# Tuning a minibinder against a fructose-specific EIIB protein

The target is the fructose-specific EIIB component of the phosphotransferase system (PTS) from *Bacillus subtilis*, and the binder is a helical protein of 68 residues.

Target sequence: MMNIVLARIDDRFIHGQILTRWIKVHAADRIIVVSDDIAQDEMRKTLILSVAPSNVKASAVSVSKMAKAFHSPRYEGVTAMLLFENPSDIVSLIEAGVPIKTVNVGGMRFENHRRQITKSVSVTEQDIKAFETLSDKGVKLELRQLPSDASEDFVQILRNVTK

Starting binder: MKSEYKKLFLKYVEVFDEAMKNGEDPEVIDEILFTMVNIASKMPKEERKEALKVLLKFAKELREYFAQ

Predicted complex (target, then binder):
């Protein structure tokens, strides 16, 4: 099975500097963007992969394709960092049989219909439900931008802001 | 069904260029680029190829800007 060394939500994939620091800490072989929306959008897929660090293999796949890859003997011993744009895709991946025990919440871009939770994280009602589902499944949710930053309990922060 | 998104995208090309010239906060410039990506995704397929060329150029410029 593939070794998942980081599962991070950060929908600003173009910021390679933050990702480079996480790659250095975990010595990952691959970065895999896991998103049903991106996997179907060839323009976004091309753009995101073009800005990936040159010393790491990058790909963008659907949730179902990621679940198949995780269980494939072809990827035995491969270390991967997974990037997501939302918590719902993580819920789907876990339900497809991929164990994720910790999720790093890095960034979720503000948009008109999102509620701001922190300076870097804004969410829809669907995102809130997905975060609660992850918490109910025993997934640890940490707020942490850089490896050098202190880890903060994201579930506690989310509940304090959303009542 | 005209592509008003193409017109809006071209306005954001100018906004991006000005922000880079002014040395604005990298996070602000990244917001501009991400907005341009969202606008381009709403264009008709035939208009997306030229938008993608511009976006790839700007993404490279921004990556180099962050590397300083």
């Amino acid at each position: 099975m593939m070794n998942i060394v980081l599962a991070r939500i950060d929908d600003r994939f173009i910021h390679g500097q933050i990702l480079t620091r996480w790659i250095k800490v975990h010595a990952a072989d691959r970065i895999i963007v896991v998103s049903d929306d991106i996997a179907q959008d060839e323009m976004r897929k091309t753009l995101i992969l073009s800005v990936a660090p040159s010393n790491v293999k990058a790909s963008a796949v659907s949730v179902s394709k990621m679940a198949k890859a995780f269980h494939s003997p072809r990827y035995e011993g491969v270390t991967a960092m997974l990037l997501f744009e939302n918590p719902s895709d993580i819920v789907s991946l876990i339900e497809a049989g991929v164990p994720i025990k910790t999720v790093n919440v890095g960034g979720m871009r503000f948009e008109n219909h999102r509620r701001q939770i922190t300076k870097s994280v804004s969410v829809t009602e669907q995102d809130i439900k997905a975060f609660e589902t992850l918490s109910d499944k025993g997934v640890k949710l940490e707020l942490r931008q850089l490896p050098s930053d202190a880890s903060e309990d994201f579930v506690q922060i989310l509940r304090n802001v959303t009542k | 069904m005209k592509s008003e998104y193409k017109k809006l995208f071209l306005k954001y090309v100018e906004v991006f260029d000005e922000a880079m010239k002014n040395g604005e906060d990298p996070e602000v410039i990244d917001e501009i680029l991400f907005t341009m990506v969202n606008i381009a995704s709403k264009m008709p397929k035939e208009e997306r190829k030229e938008a993608l060329k511009v976006l790839l150029k700007f993404a490279k410029e921004l990556r180099e800007y962050f590397a300083q």

The target site has two chemical characters. Its loops present the positively charged R12 and R109, along with H15, D41 and E111. Its hydrophobic surface comes from the loop residue I14 and a helix bearing M43, L47 and V51.

The binder meets this site with helices 2 and 3. On helix 2, E27 and E31 form salt bridges to the target's arginines, D30 hydrogen-bonds to target H15, and L33, V37 and A40 cover hydrophobic residues. Helix 3 sets L52 against target M43 and L55 and L56 against target L47, while its R63 hydrogen-bonds to the target backbone.

All structures here are computed, and every statement about binding is a prediction from a modeled interface, not a measurement. Each round starts from the best design so far, and only improvements are carried forward.

## Round 1: E31→W/R63→M

With E31→W/R63→M, predicted binding is essentially unchanged. Tryptophan still lies against target R12 and R109 but cannot make glutamate's salt bridges. Methionine trades a hydrogen bond to the backbone of target A52 for contact with V51. Added packing may offset the lost polar interactions. The starting design stays.

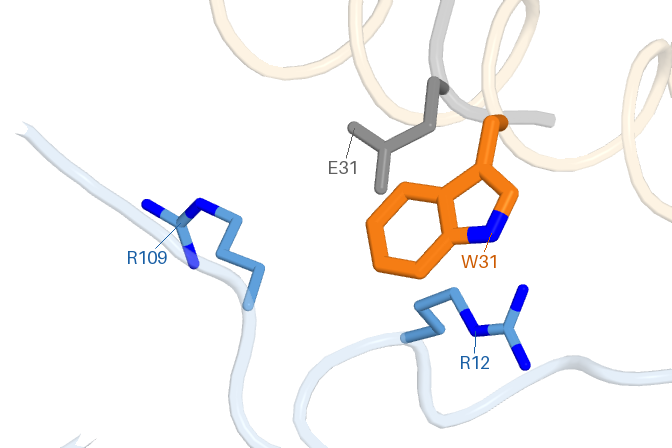
Binder E31→W beside target R12 and R109, with the old side chain in gray, the new one in orange and target residues in blue. Only one of the repeated predictions is pictured each time, with dashes for its possible hydrogen bonds; the text follows the consensus of the predictions, so the two can differ.

## Round 2: L8→E/E27→D

The L8→E/E27→D design is predicted to bind more tightly. Position 8, on helix 1, has no lasting contact with the target in either form. On helix 2, the shorter D27 gives up a salt bridge to target R12 and only grazes H15. These contacts do not explain the gain, but both changes are kept.

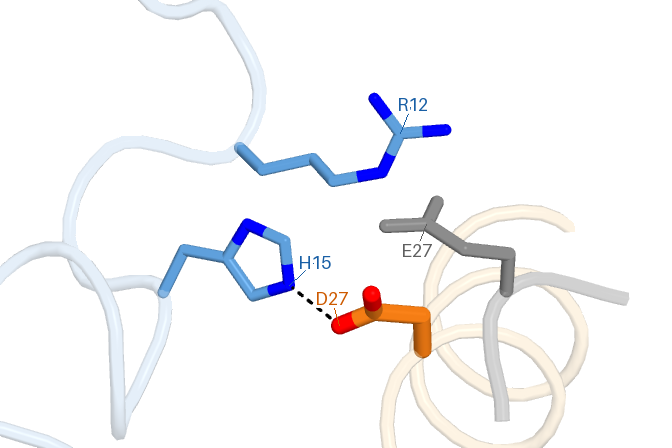
Binder E27→D with target R12 and H15.

## Round 3: E31→D/F66→A

E31→D/F66→A is expected to enhance affinity. Aspartate keeps the salt bridges to target R12 and R109 on a shorter arm, while binder D27 now engages target R12. Near the end of helix 3, a phenylalanine that merely brushed target G16 and Q17 becomes an alanine resting on I14. Smaller side chains may let the binder settle closer, though neither change can be credited alone. Both carry forward.

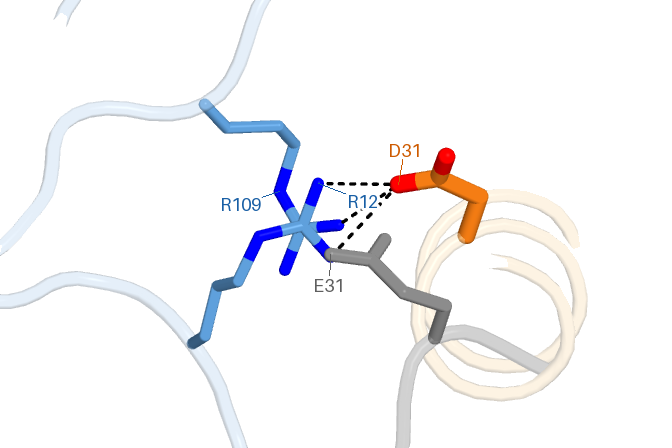
Binder E31→D with target R12 and R109.

## Round 4: F34→Q/A66→H

Predicted binding is reduced by F34→Q/A66→H. Binder F34 lies against target R109 and E111, whereas glutamine retains only R109. Histidine loses alanine's contact with target I14, and binder D27 and D30 lose some of their hold on target R12. Both positions may prefer a less polar side chain, and the pair is dropped.

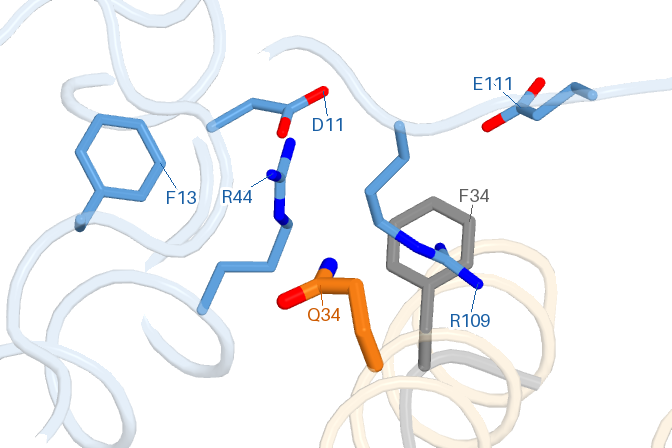
Binder F34→Q among target D11, F13, R44, R109 and E111.

## Round 5: D30→N/F34→W

With D30→N/F34→W, the design is predicted to bind far more weakly. In the best design so far, D30 forms salt bridges to target R12 and R109 and hydrogen-bonds to the backbone of F13 and I14. Asparagine, similar in size but neutral, simply rests against target H15. The binder shifts, and its W34 meets target I48. The missing charge is a plausible cause, but this round alone cannot separate the changes. The variant is set aside.

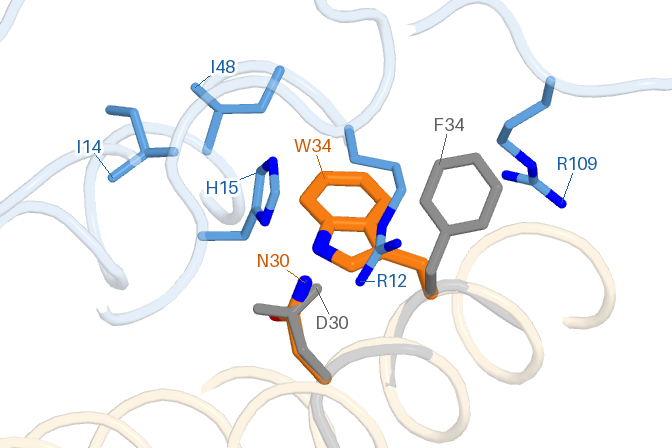
Binder D30→N/F34→W with target R12, I14, H15, I48 and R109, the old binder overlaid on the new pose.

## Round 6: F34→W

On its own, F34→W is predicted to boost binding. Where phenylalanine touched target R109 and E111, the larger ring reaches I14, R44 and I48. Its broad face probably suits these hydrophobic side chains and the hydrocarbon stem of the arginine. W34 is kept, and the comparison points to D30→N as the damaging change in round 5.

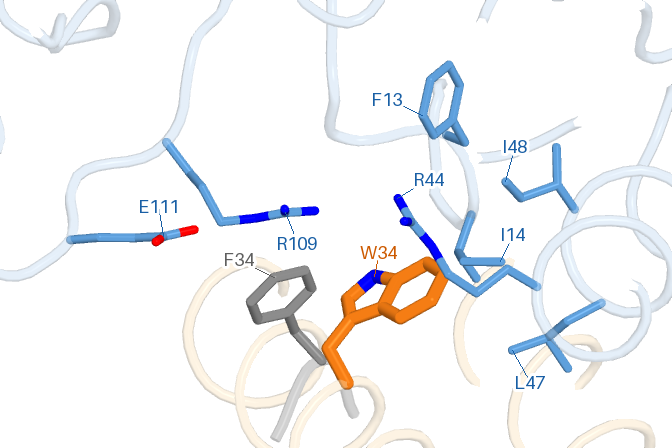
Binder F34→W among target residues including I14, R44, I48, R109 and E111.

## Round 7: E14→K

E14→K is expected to reduce affinity. Neither side chain at this helix 1 position touches the target consistently, although binder D27 and D30 lose some contact with target R12. Reversing the charge could make the binder less attractive to an arginine-rich site, but no direct interaction demonstrates that. E14 stays.

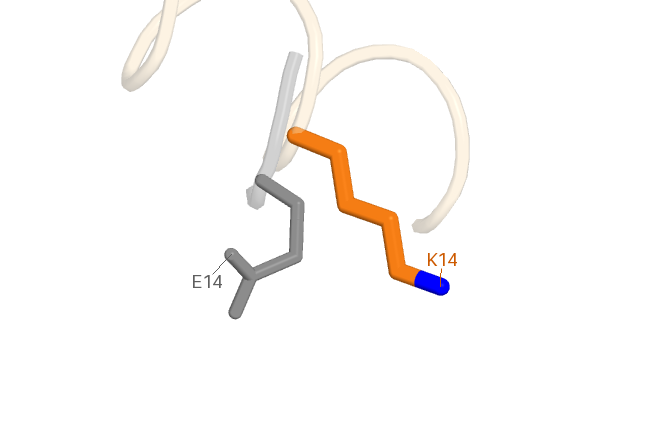
Binder E14→K, with no target residue near enough to draw.

## Round 8: R63→F

R63→F is predicted to diminish binding. From helix 3, arginine hydrogen-bonds to target T20 and the backbone of V51, and also leans on V51. Phenylalanine's ring cannot donate those bonds and lies against target G16 instead. That seems a poor exchange here, and R63 remains.

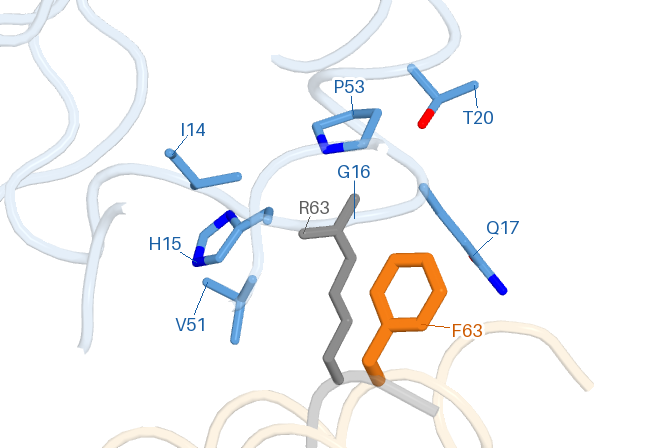
Binder R63→F near target residues including G16, T20 and V51.

## Round 9: E24→V/P26→A

E24→V/P26→A leaves predicted binding about the same. Binder position 24 sits in a loop and makes no persistent target contact as either residue. On helix 2, alanine touches target H15 just as proline does. Both positions appear to tolerate these swaps, but neither is adopted.

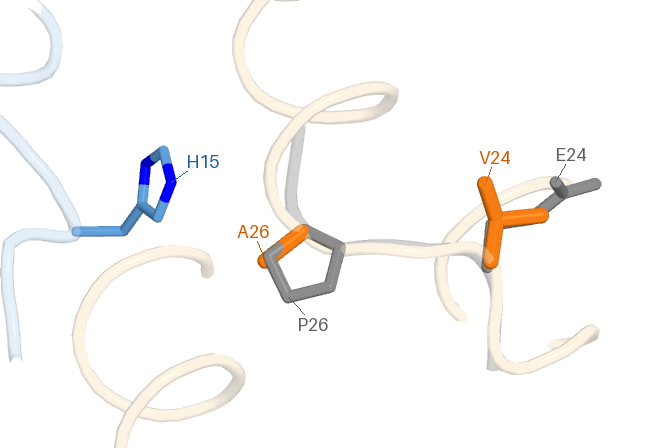
Binder E24→V/P26→A with target H15.

## Round 10: D31→S/R63→F

For D31→S/R63→F, predicted binding is roughly unchanged. Serine loses the salt bridge to target R12 and only skims F110. This time binder F63 nestles against target G16, Q17 and V51, with a backbone hydrogen bond to Q17, while binder D25 gains a salt bridge to target K119. These additions may balance the losses, suggesting that the cost of R63→F depends on its context. Neither change is kept.

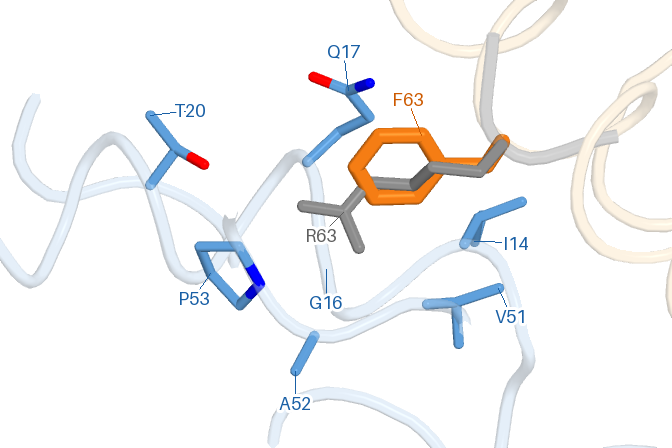
Binder R63→F near target residues including G16, Q17, T20 and V51.

## Round 11: D27→N/D30→Y

D27→N/D30→Y is expected to reduce affinity sharply. Both aspartates form salt bridges with target R12, and binder D30 also pairs with target R109. Without them the binder moves: asparagine hardly reaches target H15, while tyrosine lies on H15 and G16 and hydrogen-bonds to the G16 backbone. As in round 5, losing the charge at position 30 accompanies a new pose, which suggests an anchoring role. Both aspartates stay.

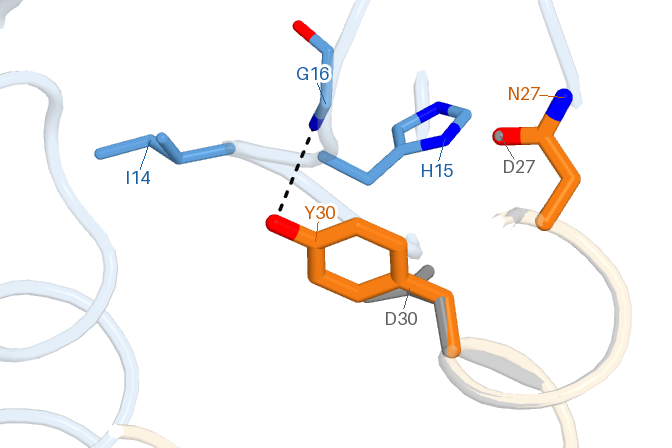
Binder D27→N/D30→Y with target I14, H15 and G16, the old binder overlaid on the new pose.

## Round 12: W34→Y/L56→H

The W34→Y/L56→H design is predicted to bind much more weakly. It shrinks the ring that covers target I14, R44 and I48, and replaces the leucine against target T46 and L47 with a polar residue. The binder can no longer be placed reliably, so its new contacts are unknown. Disrupted hydrophobic packing is a reasonable guess, and both changes are discarded.

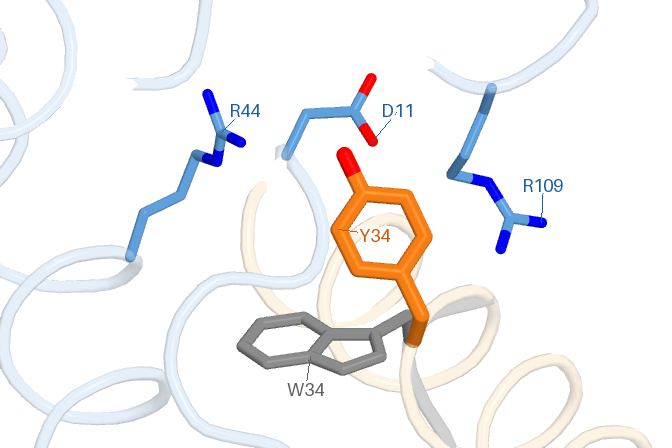
Binder W34→Y with target D11, R44 and R109, the old binder overlaid on the new pose.

## Round 13: L55→F/K60→W

Predicted binding is greatly reduced with L55→F/K60→W. The existing helix 3 residues make only light contact, L55 with target M43 and L47, and K60 with target V51. Light contact need not mean spare room, and the bulky rings may not fit. The resulting pose is too uncertain to check this, and the pair is rejected.

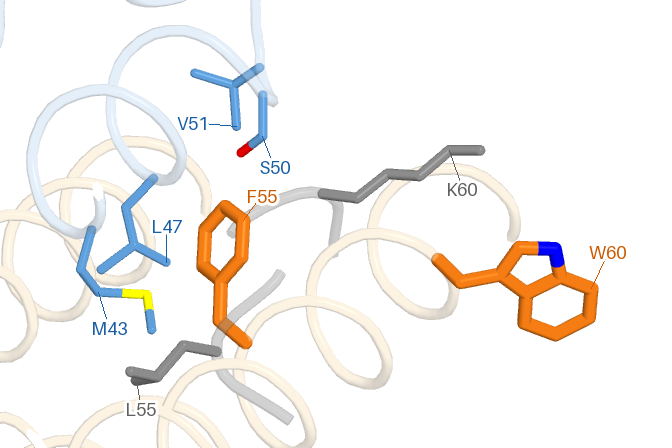
Binder L55→F/K60→W with target M43, L47, S50 and V51.

## Round 14: A59→M/R63→M

A59→M/R63→M is predicted to diminish binding. The small alanine on helix 3 touches target I14 and L47, but methionine there keeps only L47. At position 63, methionine contacts target I14, G16 and V51 without arginine's hydrogen bonds. Crowding at 59, lost polar bonds at 63, or both could be responsible. Neither change carries forward.

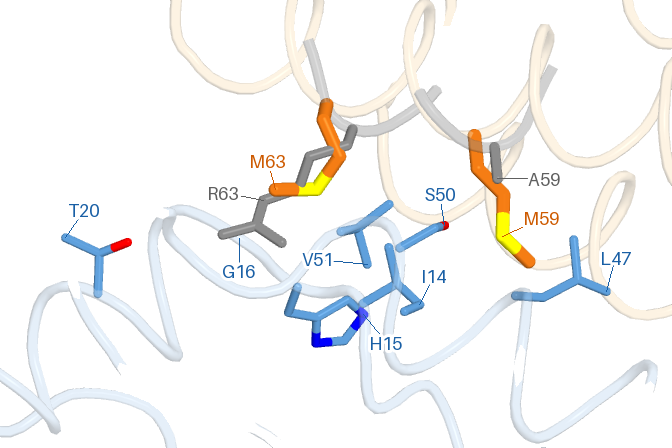
Binder A59→M/R63→M near target residues including I14, G16, T20, L47 and V51.

## Round 15: N38→K/R63→F

With N38→K/R63→F, the binder is predicted to bind more weakly. Position 38, on helix 2, has no stable target partner before or after. Phenylalanine meets target I14, G16 and V51 but gives up arginine's hydrogen bonds. The result resembles R63→F alone, so it says little about the lysine. The best design so far stands.

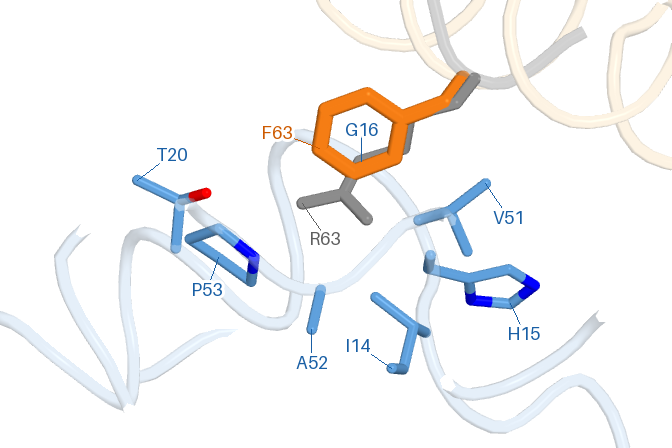
Binder R63→F near target residues including I14, G16, T20 and V51.

## Round 16: K60→Q/A67→L

K60→Q/A67→L is expected to leave affinity much as it is. Both helix 3 positions start with only glancing contact. Glutamine adds a hydrogen bond to the backbone of target S50, and leucine settles against target Q17. New contacts do not guarantee a predicted gain, perhaps because polar groups must shed water to make them. The pair is not retained.

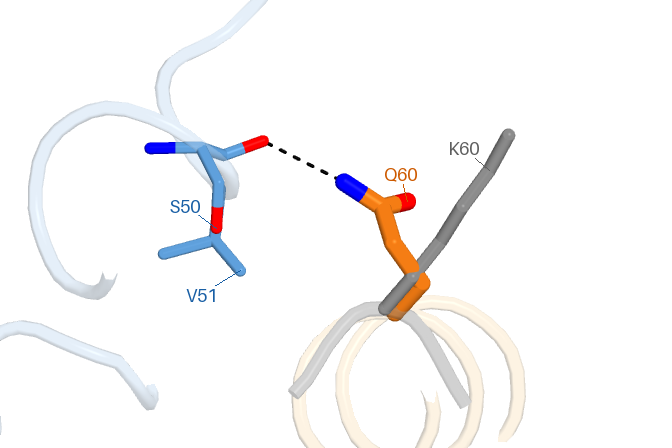
Binder K60→Q with target S50 and V51.

## Round 17: S41→M/R63→L

Predicted binding is probably reduced by S41→M/R63→L. On helix 2, serine scarcely meets target M43, whereas methionine lies against M43 and R44. Leucine touches target I14 and V51 but cannot replace arginine's hydrogen bonds, a loss that may outweigh the extra packing. Both changes are left behind.

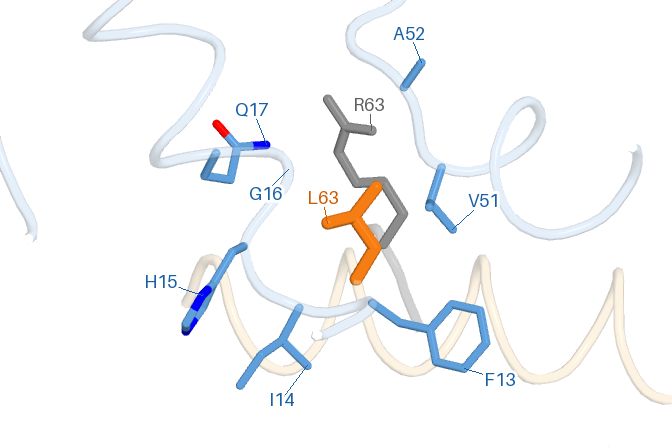
Binder R63→L near target residues including I14, G16 and V51.

## Round 18: R48→M/L55→Q

R48→M/L55→Q is predicted to diminish binding severely. On helix 3, binder R48 rests on target M43, and binder L55 sits at the edge of target M43 and L47. A polar glutamine may suit that greasy patch poorly, or the changes may disturb the binder's own fold. No dependable pose emerges to distinguish these ideas, and the variant is dropped.

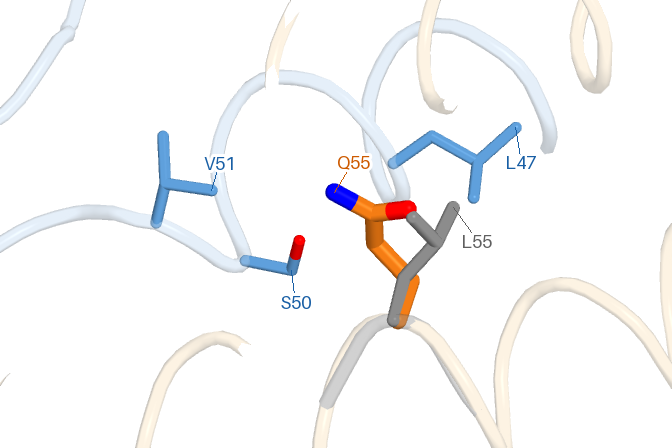
Binder L55→Q with target L47, S50 and V51, the old binder overlaid on the new pose.

## Round 19: N38→K/S41→Q

Predicted binding is improved with N38→K/S41→Q. Where serine only grazed target M43, the longer glutamine hydrogen-bonds to target D41. Lysine, replacing an asparagine with no lasting contact, brings a positive charge just within reach of target E111. Binder W34 also gains a hydrogen bond to that glutamate while leaving target I48. Better pairing with the site's acidic residues may explain the gain, though the changes share the credit. Both are kept.

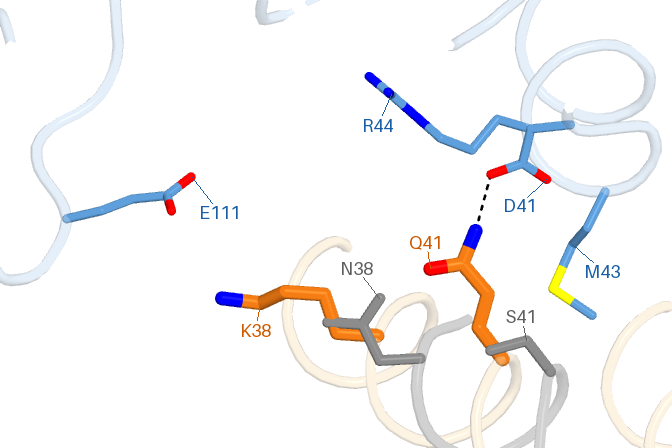
Binder N38→K/S41→Q with target D41, M43, R44 and E111.

## The resulting design

The best design overall comes from round 19 and carries L8→E/E27→D/E31→D/F34→W/N38→K/S41→Q/F66→A. It is predicted to bind far more tightly than the starting binder, and its interface is modeled with confidence.

Final binder: MKSEYKKEFLKYVEVFDEAMKNGEDPDVIDDILWTMVKIAQKMPKEERKEALKVLLKFAKELREYAAQ

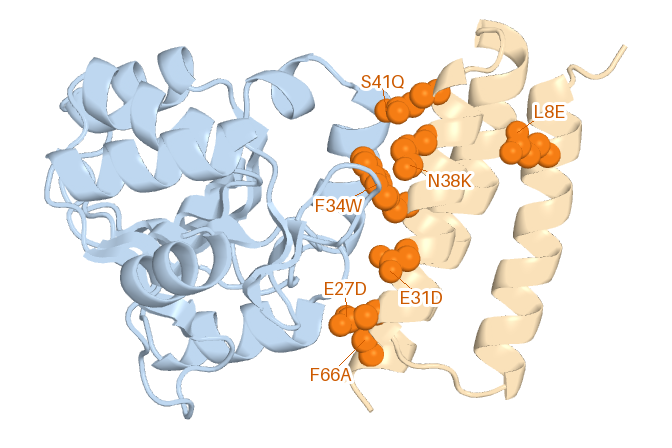
The whole final complex, with the target in pale blue, the binder in pale orange and side chains that differ from the start as orange spheres.

## What this target wants from a binder

The predictions favor a cluster of short acidic side chains, binder D27, D30 and D31, facing target R12 and R109. Position 30 looks especially important, since both variants that replace its aspartate shift the pose and lose much of their predicted affinity. Position 31 is more forgiving, at least in the combinations tried.

Beside that cluster, they favor tryptophan at binder position 34, the only change that improves predicted binding when tested alone. Compact hydrophobic residues cover the greasy surface: binder L33 and A59 on target I14, binder A40 on target M43, and binder L52, L55 and L56 on target L47. Binder K38 and Q41, favored as a pair, offer polar partners to target E111 and D41.

Arginine remains the preferred residue at binder position 63, where variants with hydrophobic replacements at best break even. Its hydrogen bonds may be only part of the reason, because in the final model it simply lies against target V51.

The predictions argue against neutralizing binder D30 or turning binder E14 into lysine. They also discourage bulky or polar replacements along the hydrophobic face of helix 3, at positions 55, 56 and 59, although that evidence comes entirely from paired changes.